Archease is an archaeal protein that assists the RNA ligase RtcB in joining RNA ends. The site addressed here combines the edge of a beta sheet, a neighboring helical surface and the loops around them.

Target sequence: MDYEFLDITSDVMFRAYGANEAELFINAGRAMFSVICEIESVKPEKTVEITVSAEGVEELLFEWLSRLLTESEIEEIFFSEFLVDEIREKDGQHTLKGRALGEDASVEKGGTLVKGVTYYSFKIEEKEDMLVATVTLDI

Starting design, an 84-residue minibinder: PNYIVMWINMNGVKVKLELKDGKITVEVEAEGDPALEEEVRSLFEQIVKEAEEENGGEPLDIRTFFKLFRPMLKLLKAIIRRHQ

The binder's first strand pairs with the target's sheet, with binder V5, W7 and N9 making backbone hydrogen bonds to target R15, M13 and D11. The binder's second helix lies alongside, against target residues that include S34, V35 and E40. All structures and binding effects described here come from computer prediction, and none from experiment. Every substitution is in the binder and is made on the current lead, the best design up to that point.

## Trial 1: P1S and D33N

With P1S and D33N, predicted binding is essentially unchanged. Both positions sit in loops. Binder P1 only grazes target E23 and M130, so little is lost when serine makes no lasting contact, and position 33 has no steady partner on the target in either form. The starting design remains the current lead.

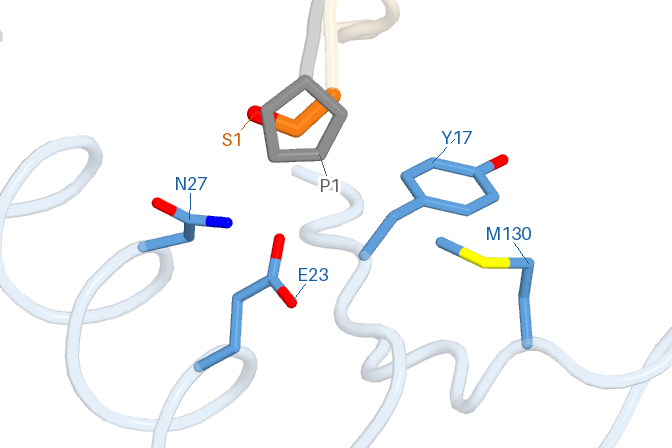
P1S near target Y17, E23, N27 and M130, with the old side chain in gray, the new one in orange and target residues in blue. Each close-up shows one of several predicted models, with close polar atoms joined by dashes; some don't hold up in repeat predictions, and the text doesn't count them.

## Trial 2: N9D and N11S

N9D with N11S makes a far poorer predicted binder. In the current lead, binder N9 on the first strand and N11 in the following loop hydrogen-bond, backbone to backbone, with target D11 and T9. The variant cannot be placed reliably on the target and is dropped. An aspartate may be repelled by target D11, though the serine could also contribute.

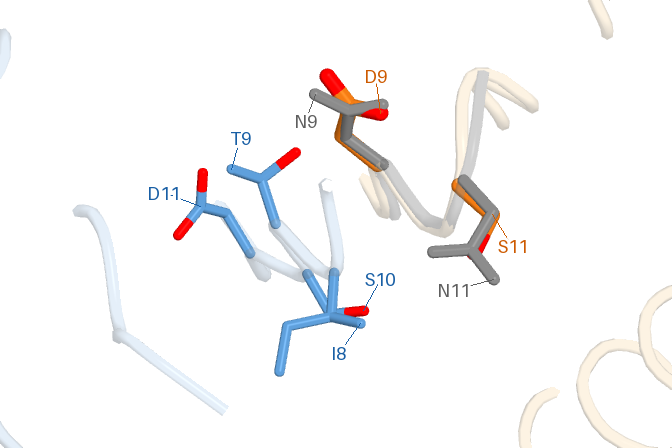
N9D and N11S beside target I8, T9, S10 and D11.

## Trial 3: M6A and F69W

After M6A and F69W, predicted binding is greatly reduced. Binder M6 reaches from the strand to target F14 and A31, while F69 reaches from the second helix to target V12 and V35. No trustworthy arrangement emerges for the variant. Alanine plausibly leaves a hollow in this hydrophobic patch and tryptophan may crowd it, but the effects cannot be separated. Neither is kept.

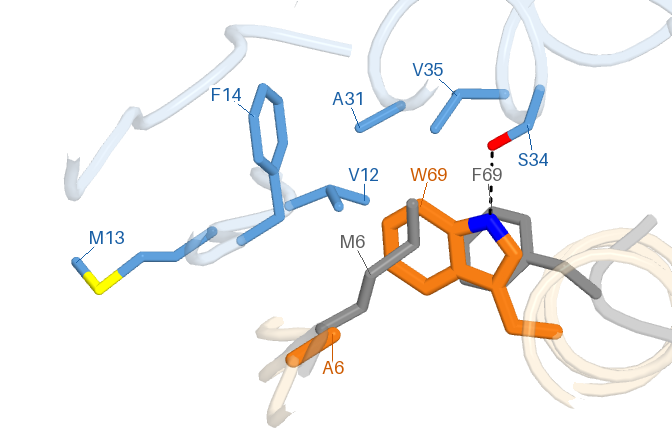
M6A and F69W among target V12, M13, F14, A31, S34 and V35.

## Trial 4: M6I and L73Y

The design carrying M6I and L73Y is a much poorer predicted binder. The substitutions replace the methionine against target F14 and A31 and a helix leucine against target T112, and the modelled complex becomes too uncertain to read. Isoleucine is still hydrophobic but branches near the backbone, and tyrosine is bulkier than leucine, so a misfit in shape is possible at either position. The current lead stands.

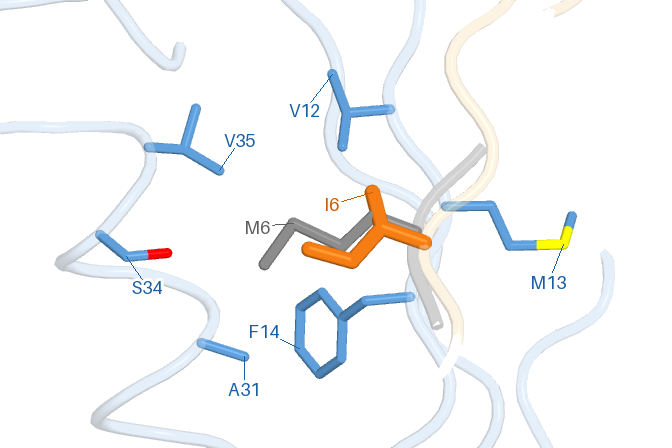
M6I with target V12, M13, F14, A31, S34 and V35.

## Trial 5: R63K and A78P

With R63K and A78P, both in the second helix, predicted binding is improved. Lysine still rests against target E40 but lacks the arginine's salt bridge. Position 78 makes no lasting target contact before or after.

Elsewhere, binder M6 gains target V35, binder M10 meets target S10, and binder N11 adds a hydrogen bond to the backbone of target T9. Binder I8, F66 and K67 lose their packing against target V12, I39 and E40, respectively. Proline tends to bend or break a helix and might cause this resettling, but the contacts give no clear reason for the gain. The variant becomes the current lead.

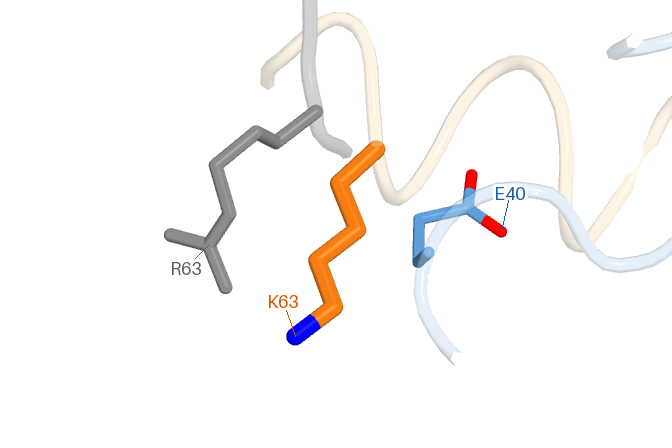
R63K next to target E40.

## Trial 6: K63N and R81L

K63N and R81L together give a far better predicted binder. The shorter asparagine only brushes target R30 and E40. Near the end of the same helix, where R81 has no steady contact, leucine now lies against target I8. Binder F66 and K67 also recover target I39 and E40, and binder F69 gains packing with target V35.

Pairing leucine with an isoleucine in a target loop buries hydrophobic surface. That is an appealing explanation, although K63N may share the credit. Both substitutions are carried forward.

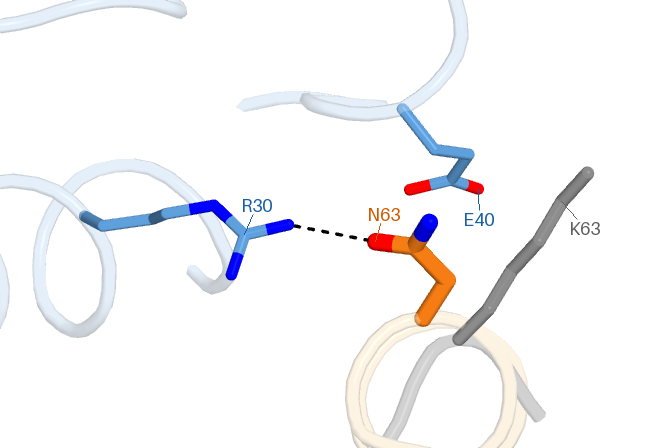
K63N with target R30 and E40.

## Trial 7: I4M and K77M

I4M and K77M leave predicted binding about the same. On the strand, either residue at position 4 just skims target R15 and A31. On the helix, methionine trades the lysine's packing against target I8 for glancing contact with I8 and S10. Binder V5 gains packing with target R15 while binder M10 loses target I8, so small shifts may cancel. The variant is not adopted.

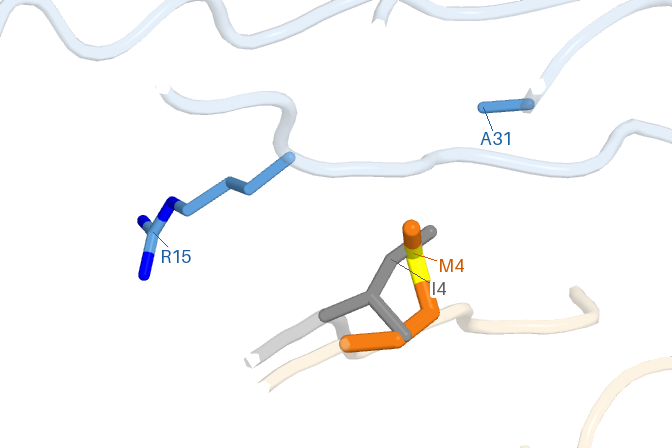
I4M near target R15 and A31.

## Trial 8: F69R and L81Y

When F69R is combined with L81Y, predicted binding is sharply reduced. Both replace hydrophobic contacts: binder F69 with target V12 and V35, and binder L81 with target I8. The variant has no dependable placement. Burying a charged arginine among valines is probably costly, though the larger tyrosine cannot be ruled out. Both are discarded.

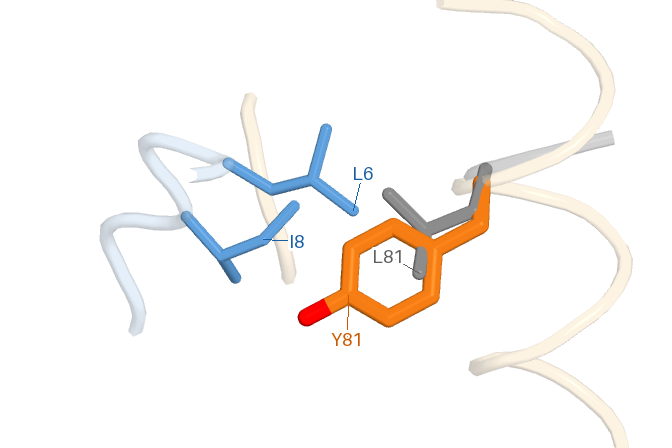
L81Y beside target L6 and I8, with the variant laid onto the earlier design's pose.

## Trial 9: R70N and L73R

R70N plus L73R yields a much poorer predicted binder. In the current lead, R70 extends from the helix to hydrogen-bond with the backbone of target S34 and C37 and form a salt bridge with target E40. Asparagine bonds to the backbone of target S34 and V35 and to T112, but no longer reaches C37, E38 or E40.

At position 73, arginine keeps the leucine's contacts with target T112 and I139 and adds a hydrogen bond to T112, but loses V12. Binder M6 also loses target V35, and binder K74 lets go of target G110 and G111. The new hydrogen bonds apparently cannot repay these losses, and the current lead stays.

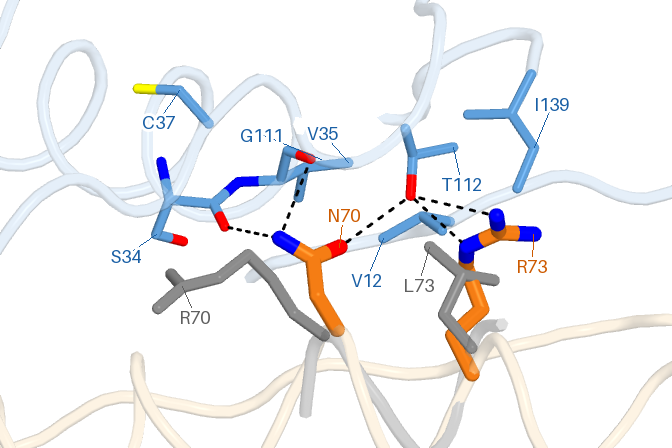
R70N and L73R among target V12, S34, V35, C37, G111, T112 and I139.

## Trial 10: I62E and K74L

With I62E and K74L on the second helix, predicted binding is reduced. Glutamate turns a faint contact with target R30 into a salt bridge, and binder V5 gains packing with target R15. Leucine, however, cannot make the lysine's hydrogen bond to the backbone of target G110, and only grazes G111 and T112. The exposed backbone of this glycine loop may prefer a polar partner, while a surface salt bridge often adds little. The pair is set aside.

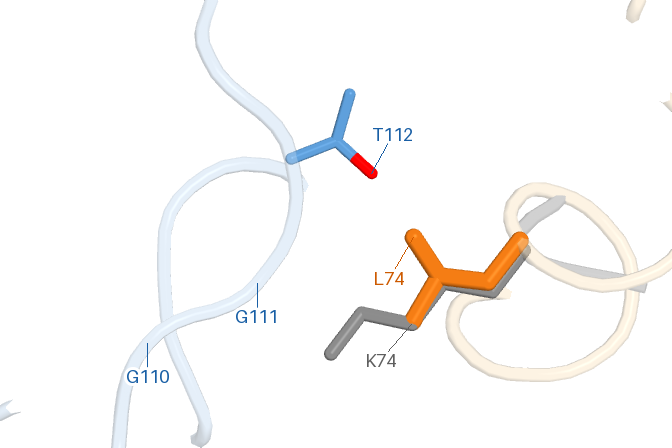
K74L by target G110, G111 and T112.

## Trial 11: N11M and F66M

N11M and F66M produce a poorer predicted binder. Methionine at position 11 retains the backbone pairing with target T9 and the contact with I8, but loses the asparagine's additional hydrogen bonds to D7 and T9. Binder F66 spans target R30, S34 and I39, whereas methionine holds only S34.

Binder V5 also loses its backbone bond to target R15, and binder M6 loses target A31 and V35. Either substitution could be loosening the interface, and neither is retained.

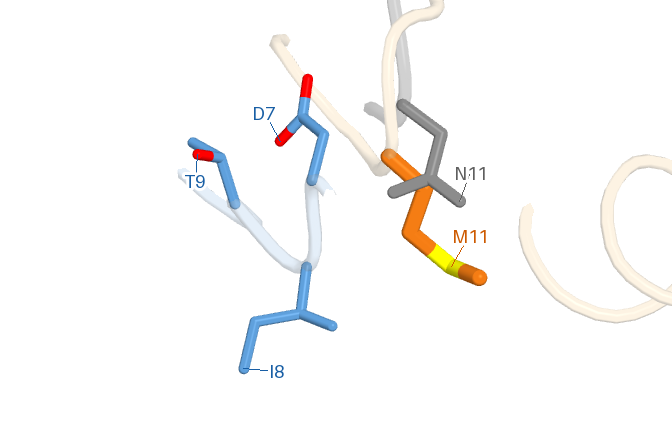
N11M alongside target D7, I8 and T9.

## Trial 12: F66I and K74Q

Following F66I and K74Q, predicted binding is greatly reduced. Like methionine, isoleucine at position 66 keeps only target S34, suggesting that the broad aromatic ring matters more than hydrophobicity alone. Glutamine at position 74 is polar, yet it too misses the bond to target G110, so lysine's length or charge may be needed. Binder M6, F69 and R70 also lose packing with target A31, V35 and S34, respectively. The current lead is kept.

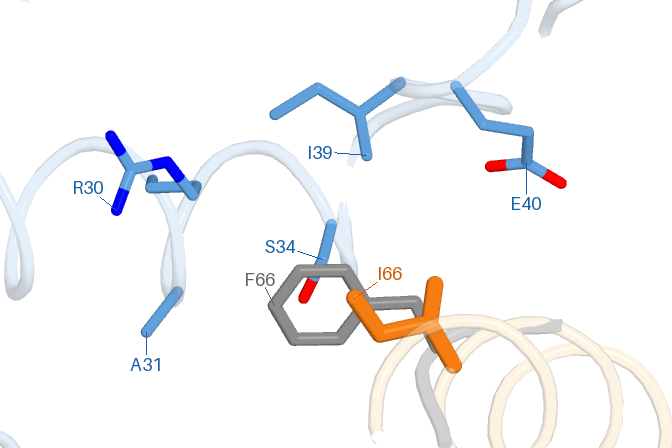
F66I with target R30, A31, S34, I39 and E40.

## Trial 13: Y3R and V5E

Y3R and V5E make the design a better predicted binder. In the loop before the first strand, arginine preserves the tyrosine's packing against target Y17 and adds a hydrogen bond to it. Glutamate keeps the valine's backbone pairing with target R15, and now also lies against R15, forms a salt bridge with it and hydrogen-bonds to Y17. Binder I4 settles onto target A31 as well.

The likely benefit is that complementary polar side chains reinforce the existing strand pairing, though neither substitution is tested alone. Both enter the current lead.

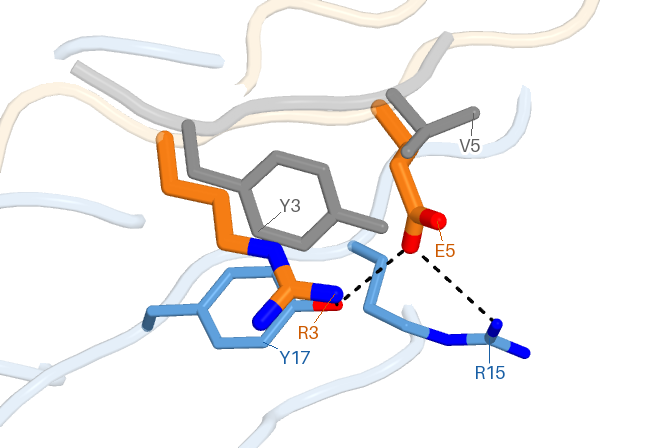
Y3R and V5E with target R15 and Y17.

## Trial 14: K77R and I80V

With K77R and I80V, predicted binding is effectively unchanged. Arginine rests against target I8 as lysine does, presumably because both have a long hydrocarbon stem. Further along the helix, valine gives up only a marginal contact with the same target residue. Neither substitution is taken up.

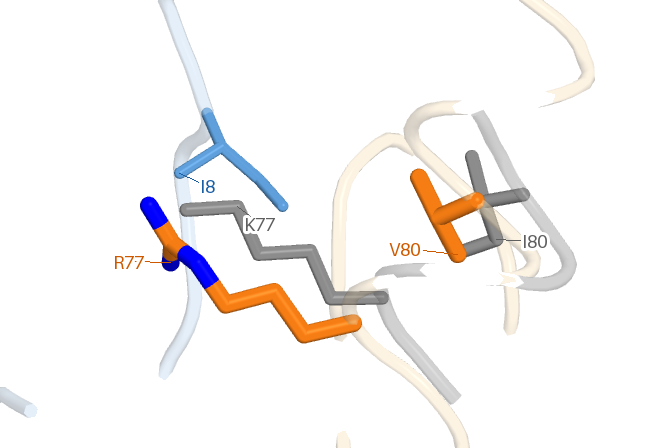
K77R and I80V near target I8.

## Trial 15: V40A and K77R

V40A with K77R is neither a better nor a poorer predicted binder to any clear degree. Position 40, in the binder's first helix, makes no persistent target contact as valine or alanine, and R77 again takes over the lysine's contact with target I8. The current lead stands.

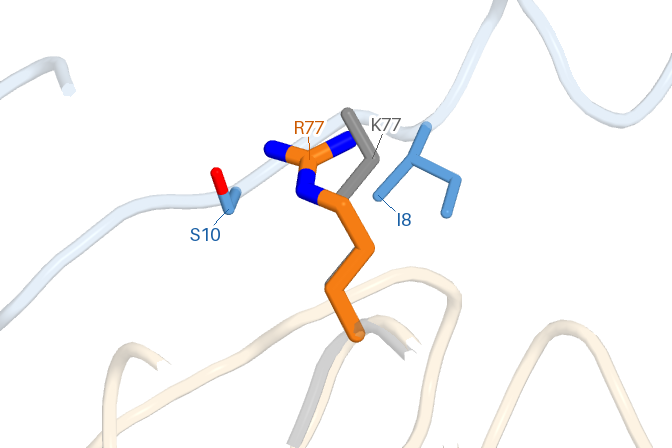
K77R beside target I8 and S10.

## Trial 16: P1S and K77R

P1S and K77R leave predicted binding roughly unchanged. In the current lead, P1 lies against target Y17 and E23. Serine gives up those contacts, while arginine at position 77 maintains the one with target I8. As in trial 1, the binder's first residue seems to contribute little, and the variant is not kept.

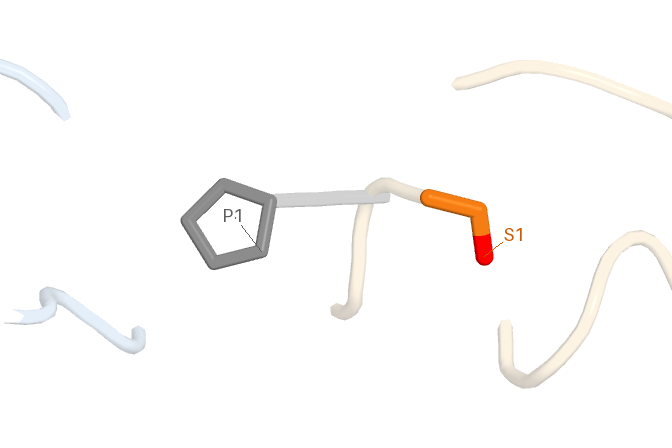
P1S, with the old binder laid onto the new pose and no target residue close enough to be drawn.

## What the predictions favor

The best design overall comes from trial 13 and is a far better predicted binder than the start, with a confidently modelled interface. It carries Y3R, V5E, R63N (by way of lysine), A78P and R81L.

Final sequence: PNRIEMWINMNGVKVKLELKDGKITVEVEAEGDPALEEEVRSLFEQIVKEAEEENGGEPLDINTFFKLFRPMLKLLKPIILRHQ

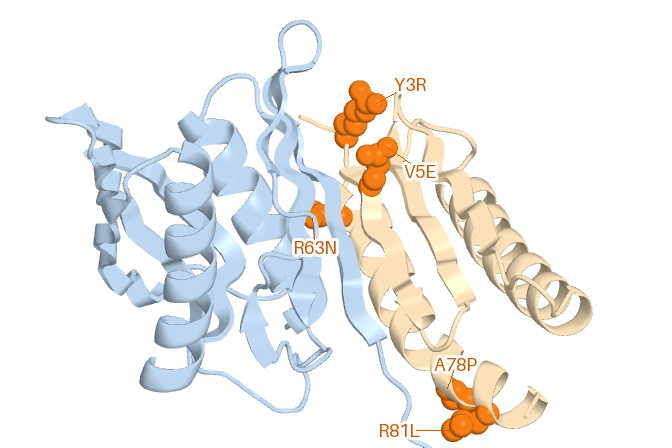
The whole final complex, with the target in pale blue, the binder in pale orange and side chains that differ from the start as orange spheres.

The predictions favor a binder that extends the target's sheet through the backbone of positions 5, 7, 9 and 11 and lays a helix beside it. Because the substitutions come in pairs, individual side-chain preferences are inferences.

At the center, the favored side chains are hydrophobic and closely fitted: binder M6 against target F14, A31 and V35, aromatic F66 across target R30, S34 and I39, F69 on target V12 and V35, and L73 on target V12, T112 and I139. Binder L81 extends this packing to target I8.

Around that center, the favored polar residues have specific partners. Binder R3 and E5 engage target Y17 and R15, binder N11 suits the target loop around T9, and long, positive R70 and K74 reach the target's backbone near C37 and G111. Binder positions 1, 4, 33, 40, 77 and 80 tolerate the replacements tried.

The predictions argue against reshaping or charging the hydrophobic center, placing an acid opposite target D11, and shortening binder R70 or K74, even when a new hydrogen bond or salt bridge appears in exchange.